The binder covers a patch of short helices and neighbouring loops, rich in basic side chains, on a LysR family transcriptional regulator from Vibrio. It is a nanobody, and both chains are numbered sequentially as shown, not by an antibody scheme.

Target: MERHSLDDLLLFVSVARYQSLTQASERLNVPLATLSRKLKRLETNLNCRLFNRSAHHFALTNDGEKYYQLCEPLLLSLNNVTSRIATERQSLSGTSKYQRQLT

Starting nanobody: QVQLVESGGGLVQPGGSLRLSCAASGSISSILSMGWYRQAPGEQRESVASMFSDGGTDYADSVKGRFTISRDNAKNTVALQMNSLKPEDTAVYYCHADTLEGDNRVDYWGQGTQVTVSS

Predicted starting complex, target first:
């Protein structure tokens, strides 16, 4: 899995949650052009369109809805794993320091 | 509302070169990127090259190293330099603009220009 694909998935999930490219850009502090480019790259790599390109309302395509439903829980699970690792390292590091000082 | 005008298509021999140009007019402040797609008979339209407003570019793997997209000094105009053309590059090339109008993403397309690579 390429690194930029995972980052682009995170941006996609955020845009889908806000239902607005502009709001996602503001909330994530990512310029609109950068966001647009990364999302287009994601669609190219997946070989499908994720956003409906009508002039009416923000909407995901059927593929976009499927990717959102698949990706959101996986990203939440990844967040949980990284949080556990950070907590465990802090705990182990603290124990190690005390042992070294006592010897 | 964005209008796109392409130019520069035509017939060329294999190994030759062509330069496409596309100028945007109308509500041009809403444009996030401009570029080209192409479509050969019986095939799906595919992205060829894109120029983003931040200066970033993307290319299809099949054209990397042969095609170069650039923005010229005329604002909201992009050009596609196509070198080392192959028969597989034969297609209708469509200028494309990706715009953001309010919260809506909107695609605009040119009429298309034929590129034919044949001996």
């Amino acid at each position: 899995m390429e690194r930029h694909s995972l980052d682009d998935l995170l941006l996609f999930v955020s845009v889908a949650r806000y239902q607005s490219l502009t709001q996602a850009s503001e909330r994530l502090n990512v310029p609109l052009a950068t966001l647009s480019r990364k999302l287009k790259r994601l669609e190219t790599n997946l070989n499908c369109r994720l956003f409906n390109r009508s002039a009416h309302h923000f909407a995901l395509t059927n593929d976009g809805e499927k990717y959102y439903q698949l990706c959101e829980p996986l990203l939440l699970s990844l967040n949980n794993v990284t949080s556990r690792i950070a907590t465990e390292r802090q705990s182990l590091s603290g124990t190690s320091k005390y042992q070294r000082q006592l010897t | 509302q964005v209008q796109l005008v392409e130019s520069g298509g035509g017939l060329v021999q294999p190994g030759g070169s062509l330069r496409l140009s596309c100028a945007a007019s109308g509500s041009i402040s809403s444009i996030l990127s401009m570029g080209w797609y192409r479509q050969a008979p019986g095939e799906q339209r595919e992205s060829v090259a894109s120029m983003f407003s931040d200066g970033g570019t993307d290319y299809a793997d099949s054209v990397k190293g042969r095609f170069t997209i650039s923005r010229d000094n005329a604002k909201n105009t992009v050009a596609l330099q196509m070198n080392s053309l192959k028969p597989e590059d034969t297609a209708v090339y469509y200028c494309h603009a990706d715009t953001l109008e309010g919260d809506n993403r909107v695609d605009y397309w040119g009429q298309g220009t034929q590129v034919t690579v044949s001996s």

Nothing here was measured: the structures and all changes in binding are a model's predictions.

At the outset, the binder's CDR2 lies against target A33, R37 and K40, while CDR3 reaches S20, L21, S36, R53 and the loop around H56. Each mutant is made from the running best and compared with it.

What happens with F52Y/N104Y, which puts tyrosine in both CDR2 and CDR3? Computed binding goes down. Binder F52 had packed against target R37 and K40, and N104 had hydrogen-bonded to the backbone of A55, H56 and F58. The mutant cannot be placed reliably, and either substitution could be responsible.

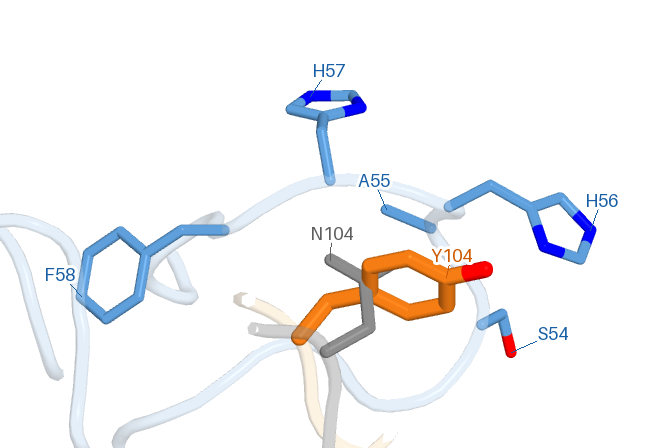
N104Y beside target residues S54 to F58, with the old side chain gray, the new one orange and the target's residues blue. Only one of the repeated predictions is pictured each time, with dashes for its possible hydrogen bonds; some don't hold up in repeat predictions, and the text doesn't count them.

How does D54E, lengthening a CDR2 acid by one carbon, fare? It is predicted to impair binding. The aspartate rested on target A33 and formed a salt bridge with R37, whereas the glutamate mutant has no dependable pose. Since the charge is unchanged, reach probably matters here.

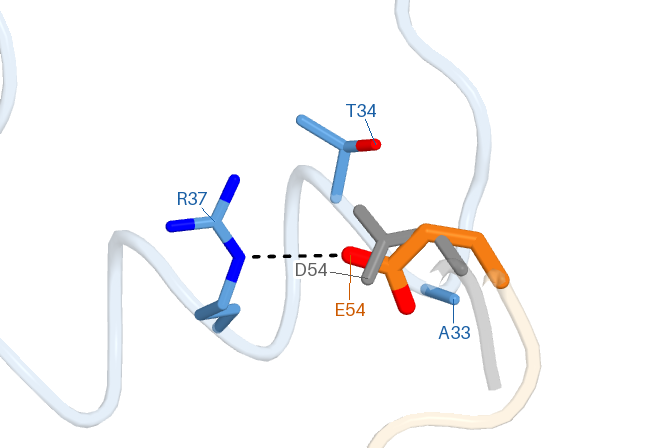
D54E with target A33, T34 and R37.

What does the extra methyl of S50T do in CDR2? Computed binding is essentially unchanged. Serine only grazed target K40 and threonine packs against it, but the added contact brings no evident gain, so serine stays.

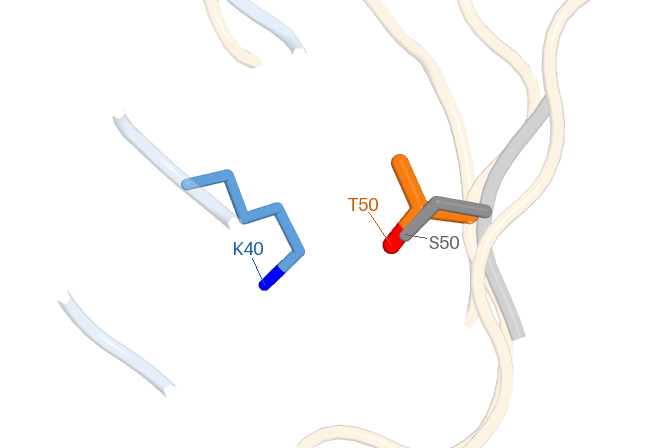
S50T with target K40.

And G56I, which gives a CDR2 glycine a branched side chain? This mutant comes out ahead in the prediction and becomes the running best. Glycine scarcely reached target R37, while isoleucine packs on it, plausibly covering the nonpolar stem of the arginine. That seems to outweigh a lost hydrogen bond between framework Y37 and target K40.

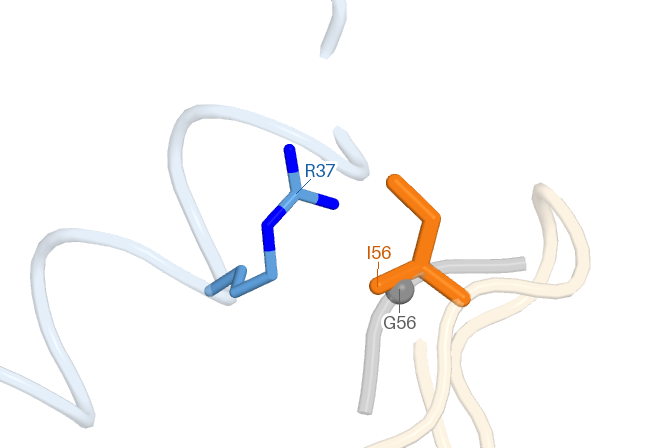
G56I with target R37.

What follows from S53Y, also in CDR2? Computed binding goes down sharply. Serine made only glancing contact with target A33, and with tyrosine the model finds no trustworthy arrangement. There may be too little room for a ring beside this helix.

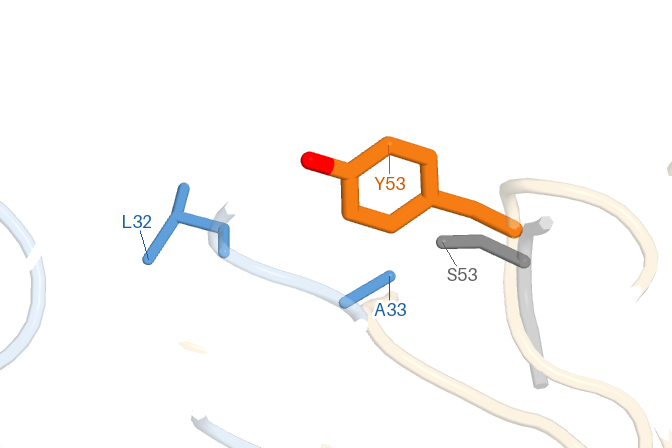
S53Y with target L32 and A33.

How does CDR3 respond to the hydrophobic pair D98W/N104I? Affinity is expected to fall greatly. Binder D98 had a hydrogen bond to target S36 and a salt bridge to R53, and N104 bonded to the backbone of H56 and F58. Neither new side chain can form those bonds, but the pose is uncertain and the two effects cannot be separated.

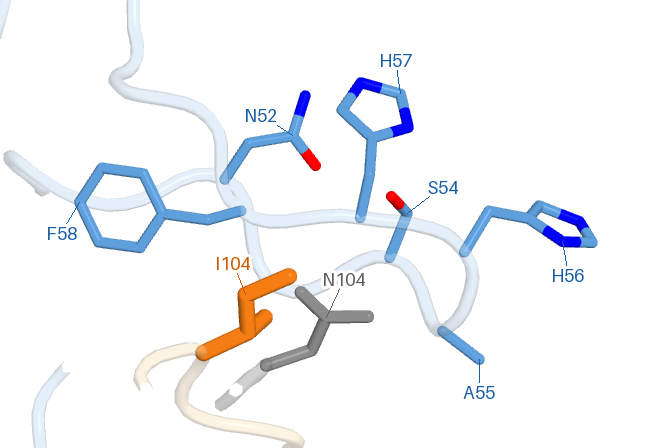
N104I, overlaid on the earlier design's pose, with target N52 and S54 to F58.

What about D103G/D107E, removing one CDR3 acid and lengthening another? The pair is predicted to improve binding, and both are carried forward. Binder position 103 trades its contacts with target S20 for a backbone-to-backbone hydrogen bond with L21. E107 keeps the aspartate's salt bridges to R49 and R53 and adds a backbone bond with R53. Other contacts shift too: binder R105 gains a salt bridge to target E43, and D98 loses its bond to S36. Glycine may let the loop settle closer, though neither substitution can be credited alone.

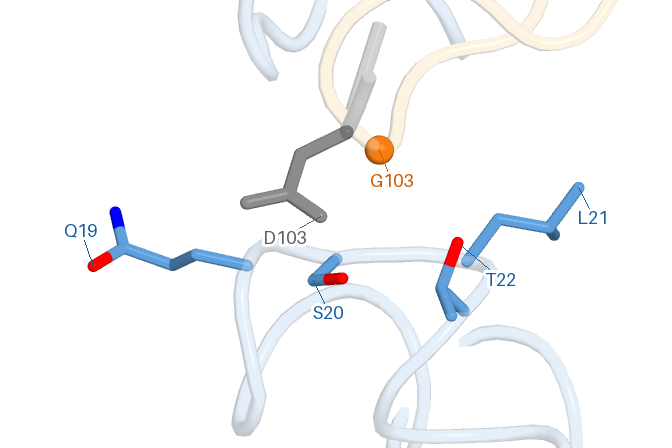
D103G with target Q19, S20, L21 and T22.

What does S53Y do in this altered background? Again it comes out far behind in the prediction. The serine still only brushes target A33, and the tyrosine mutant again cannot be positioned with confidence, consistent with a local shortage of space.

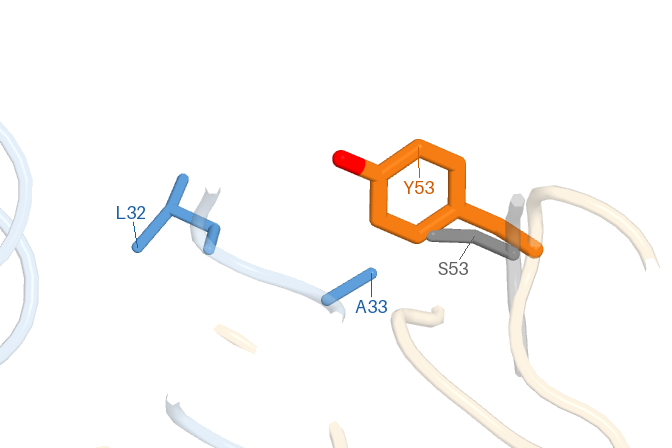
S53Y, overlaid on the earlier design's pose, with target L32 and A33.

What comes of reversing a CDR3 charge with R105E? Computed binding goes up by a large margin, making this the running best. Arginine paired with target E43 but sat close to the like-charged R53. Glutamate still packs on L21 and R53, hydrogen-bonds to S36, and forms salt bridges with both K40 and R53. Binder D98 switches its salt bridge from R53 to K40, and G103 gains a backbone bond with target T22. Turning repulsion into attraction is the likeliest explanation.

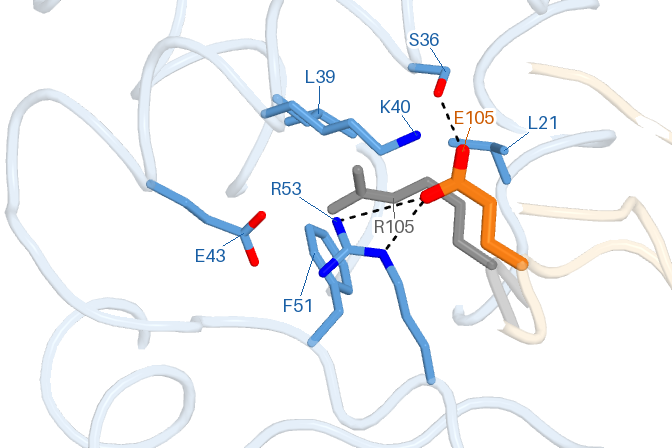
R105E with target L21, S36, L39, K40, E43, F51 and R53.

How does F52M, a flexible chain in place of a ring, compare? It is expected to reduce affinity. Methionine packs on target A33, giving up phenylalanine's contacts with R37 and K40. A flat ring probably suits those long side chains better, and new binder contacts with target L32 do not compensate.

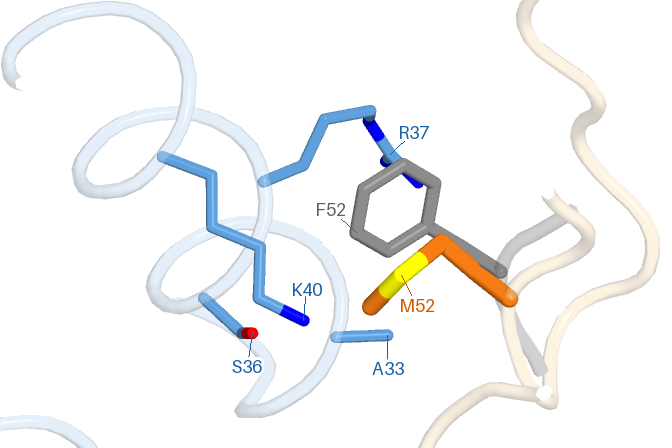
F52M with target A33, S36, R37 and K40.

What is the effect of E105L/E107D in CDR3? The mutant falls behind in the prediction. Leucine packs on target L21, F51 and R53 but forfeits glutamate's bond to S36 and its salt bridges to K40 and R53. D107 retains the contacts of E107, which points to position 105 as the cause without proving it.

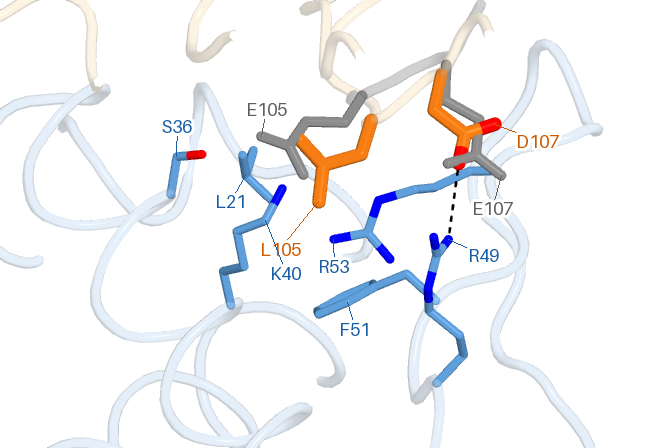
E105L/E107D with target L21, S36, K40, R49, F51 and R53.

What if D54F/I56D moves the CDR2 acid two places along? Computed binding drops steeply. Binder D54 had paired with target R37 while I56 packed against it, and the mutant yields no credible pose. The arginine may need each kind of partner in its existing place, although the two substitutions are confounded.

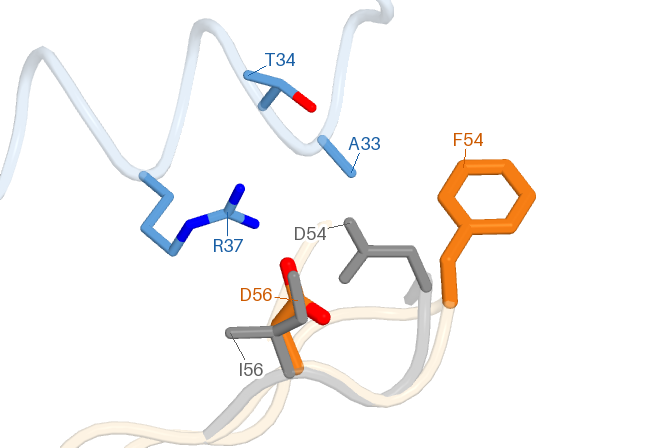
D54F/I56D, overlaid on the earlier design's pose, with target A33, T34 and R37.

Where does E101Q/N104V in CDR3 leave things? The prediction is about level, and neither is kept. Glutamine preserves the hydrogen bond to target H56, suggesting that this contact needs no charge. Valine loses asparagine's bond, by now to the backbone of L21, but packs on H57 as well as F58. Asparagine thus seems dispensable in this background.

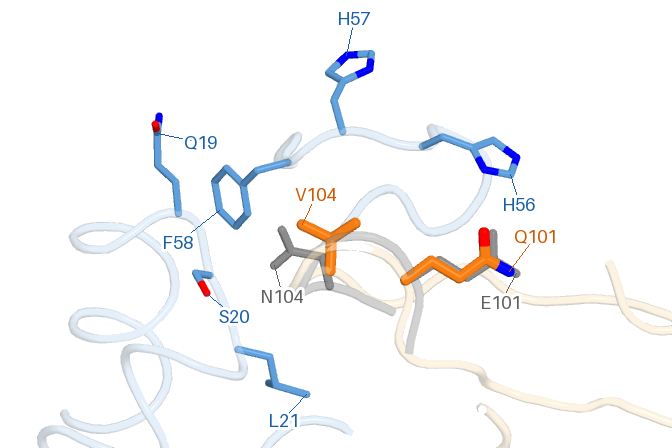
E101Q/N104V with target Q19, S20, L21, H56, H57 and F58.

How does L100F/E105K fare in the same loop? It is predicted to impair binding severely, and its placement is unreliable. Binder L100 lay only lightly against target L21, T22 and L32, while E105 bridged K40 and R53. Lysine would put a positive charge between those two, a plausible cause, though the bulkier phenylalanine may contribute.

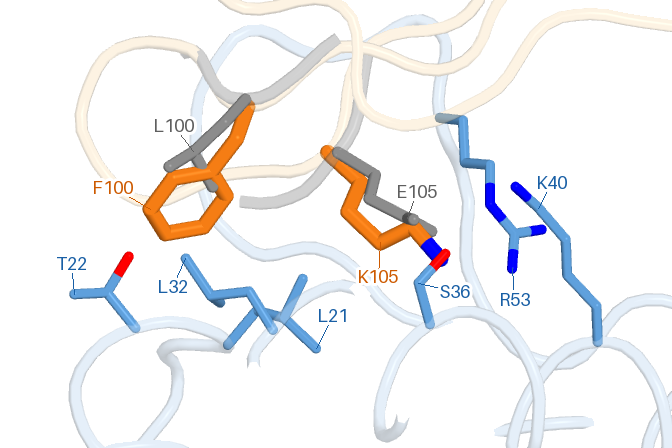
L100F/E105K, overlaid on the earlier design's pose, with target L21, T22, L32, S36, K40 and R53.

What does removing a hydroxyl with Y108F do? Computed binding hardly moves, and the tyrosine stays. It skimmed target H56, and phenylalanine has no lasting target contact, so this end of CDR3 appears peripheral.

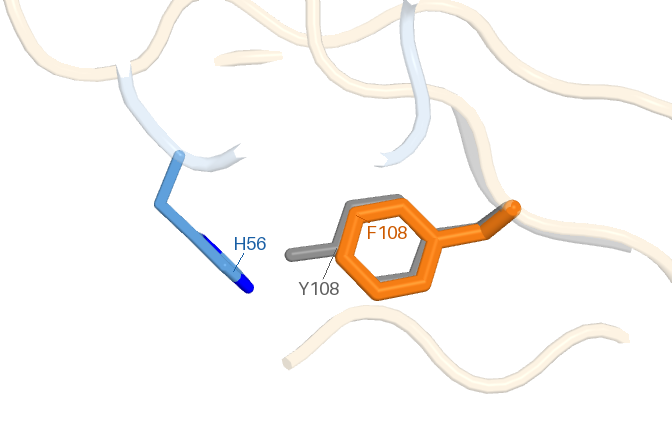
Y108F with target H56.

And F52L, a branched aliphatic residue in CDR2? It is expected to reduce affinity greatly. Phenylalanine lay across target R37 and K40, whereas the leucine mutant settles into no convincing pose. As with methionine, hydrophobicity alone seems insufficient.

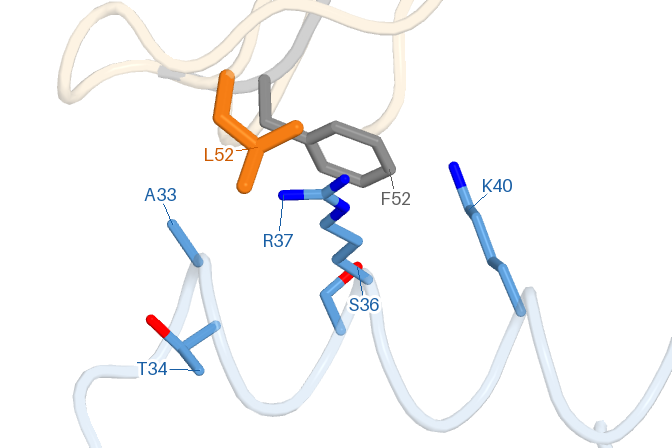
F52L with target A33, T34, S36, R37 and K40.

The best design overall carries G56I/D103G/R105E/D107E. Its modelled interface is confident, and it comes out far ahead of the start in the prediction.

Final nanobody: QVQLVESGGGLVQPGGSLRLSCAASGSISSILSMGWYRQAPGEQRESVASMFSDGITDYADSVKGRFTISRDNAKNTVALQMNSLKPEDTAVYYCHADTLEGGNEVEYWGQGTQVTVSS

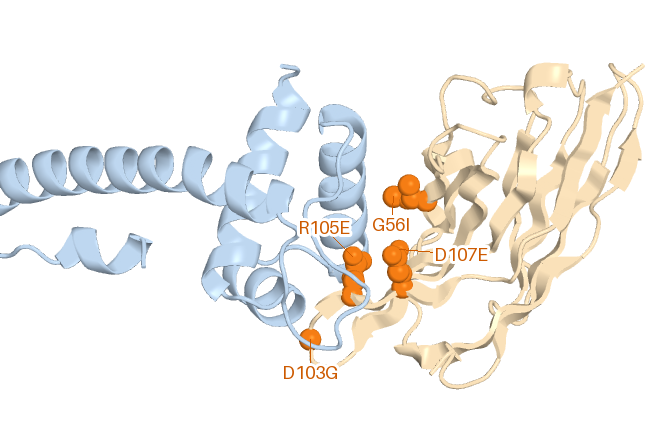
The whole final complex, target pale blue and binder pale orange, with side chains that differ from the start as orange spheres.

The predictions favor a binder that meets this target's basic residues with well-placed acids and packs against their stems. In CDR3, that means glutamate at 105 between target K40 and R53, supported by D98 near K40 and an acid at 107 near R49. Glycine at 103, adopted together with E107, accompanies backbone bonds to target L21 and T22. In CDR2, they favor phenylalanine at 52, the short acid at 54 and isoleucine at 56, all gathered around target R37. Binder positions 50, 101, 104 and 108 tolerate some change. They argue against a positive charge at 105, tyrosine at 53, a longer acid at 54 and an aliphatic replacement for the ring at 52.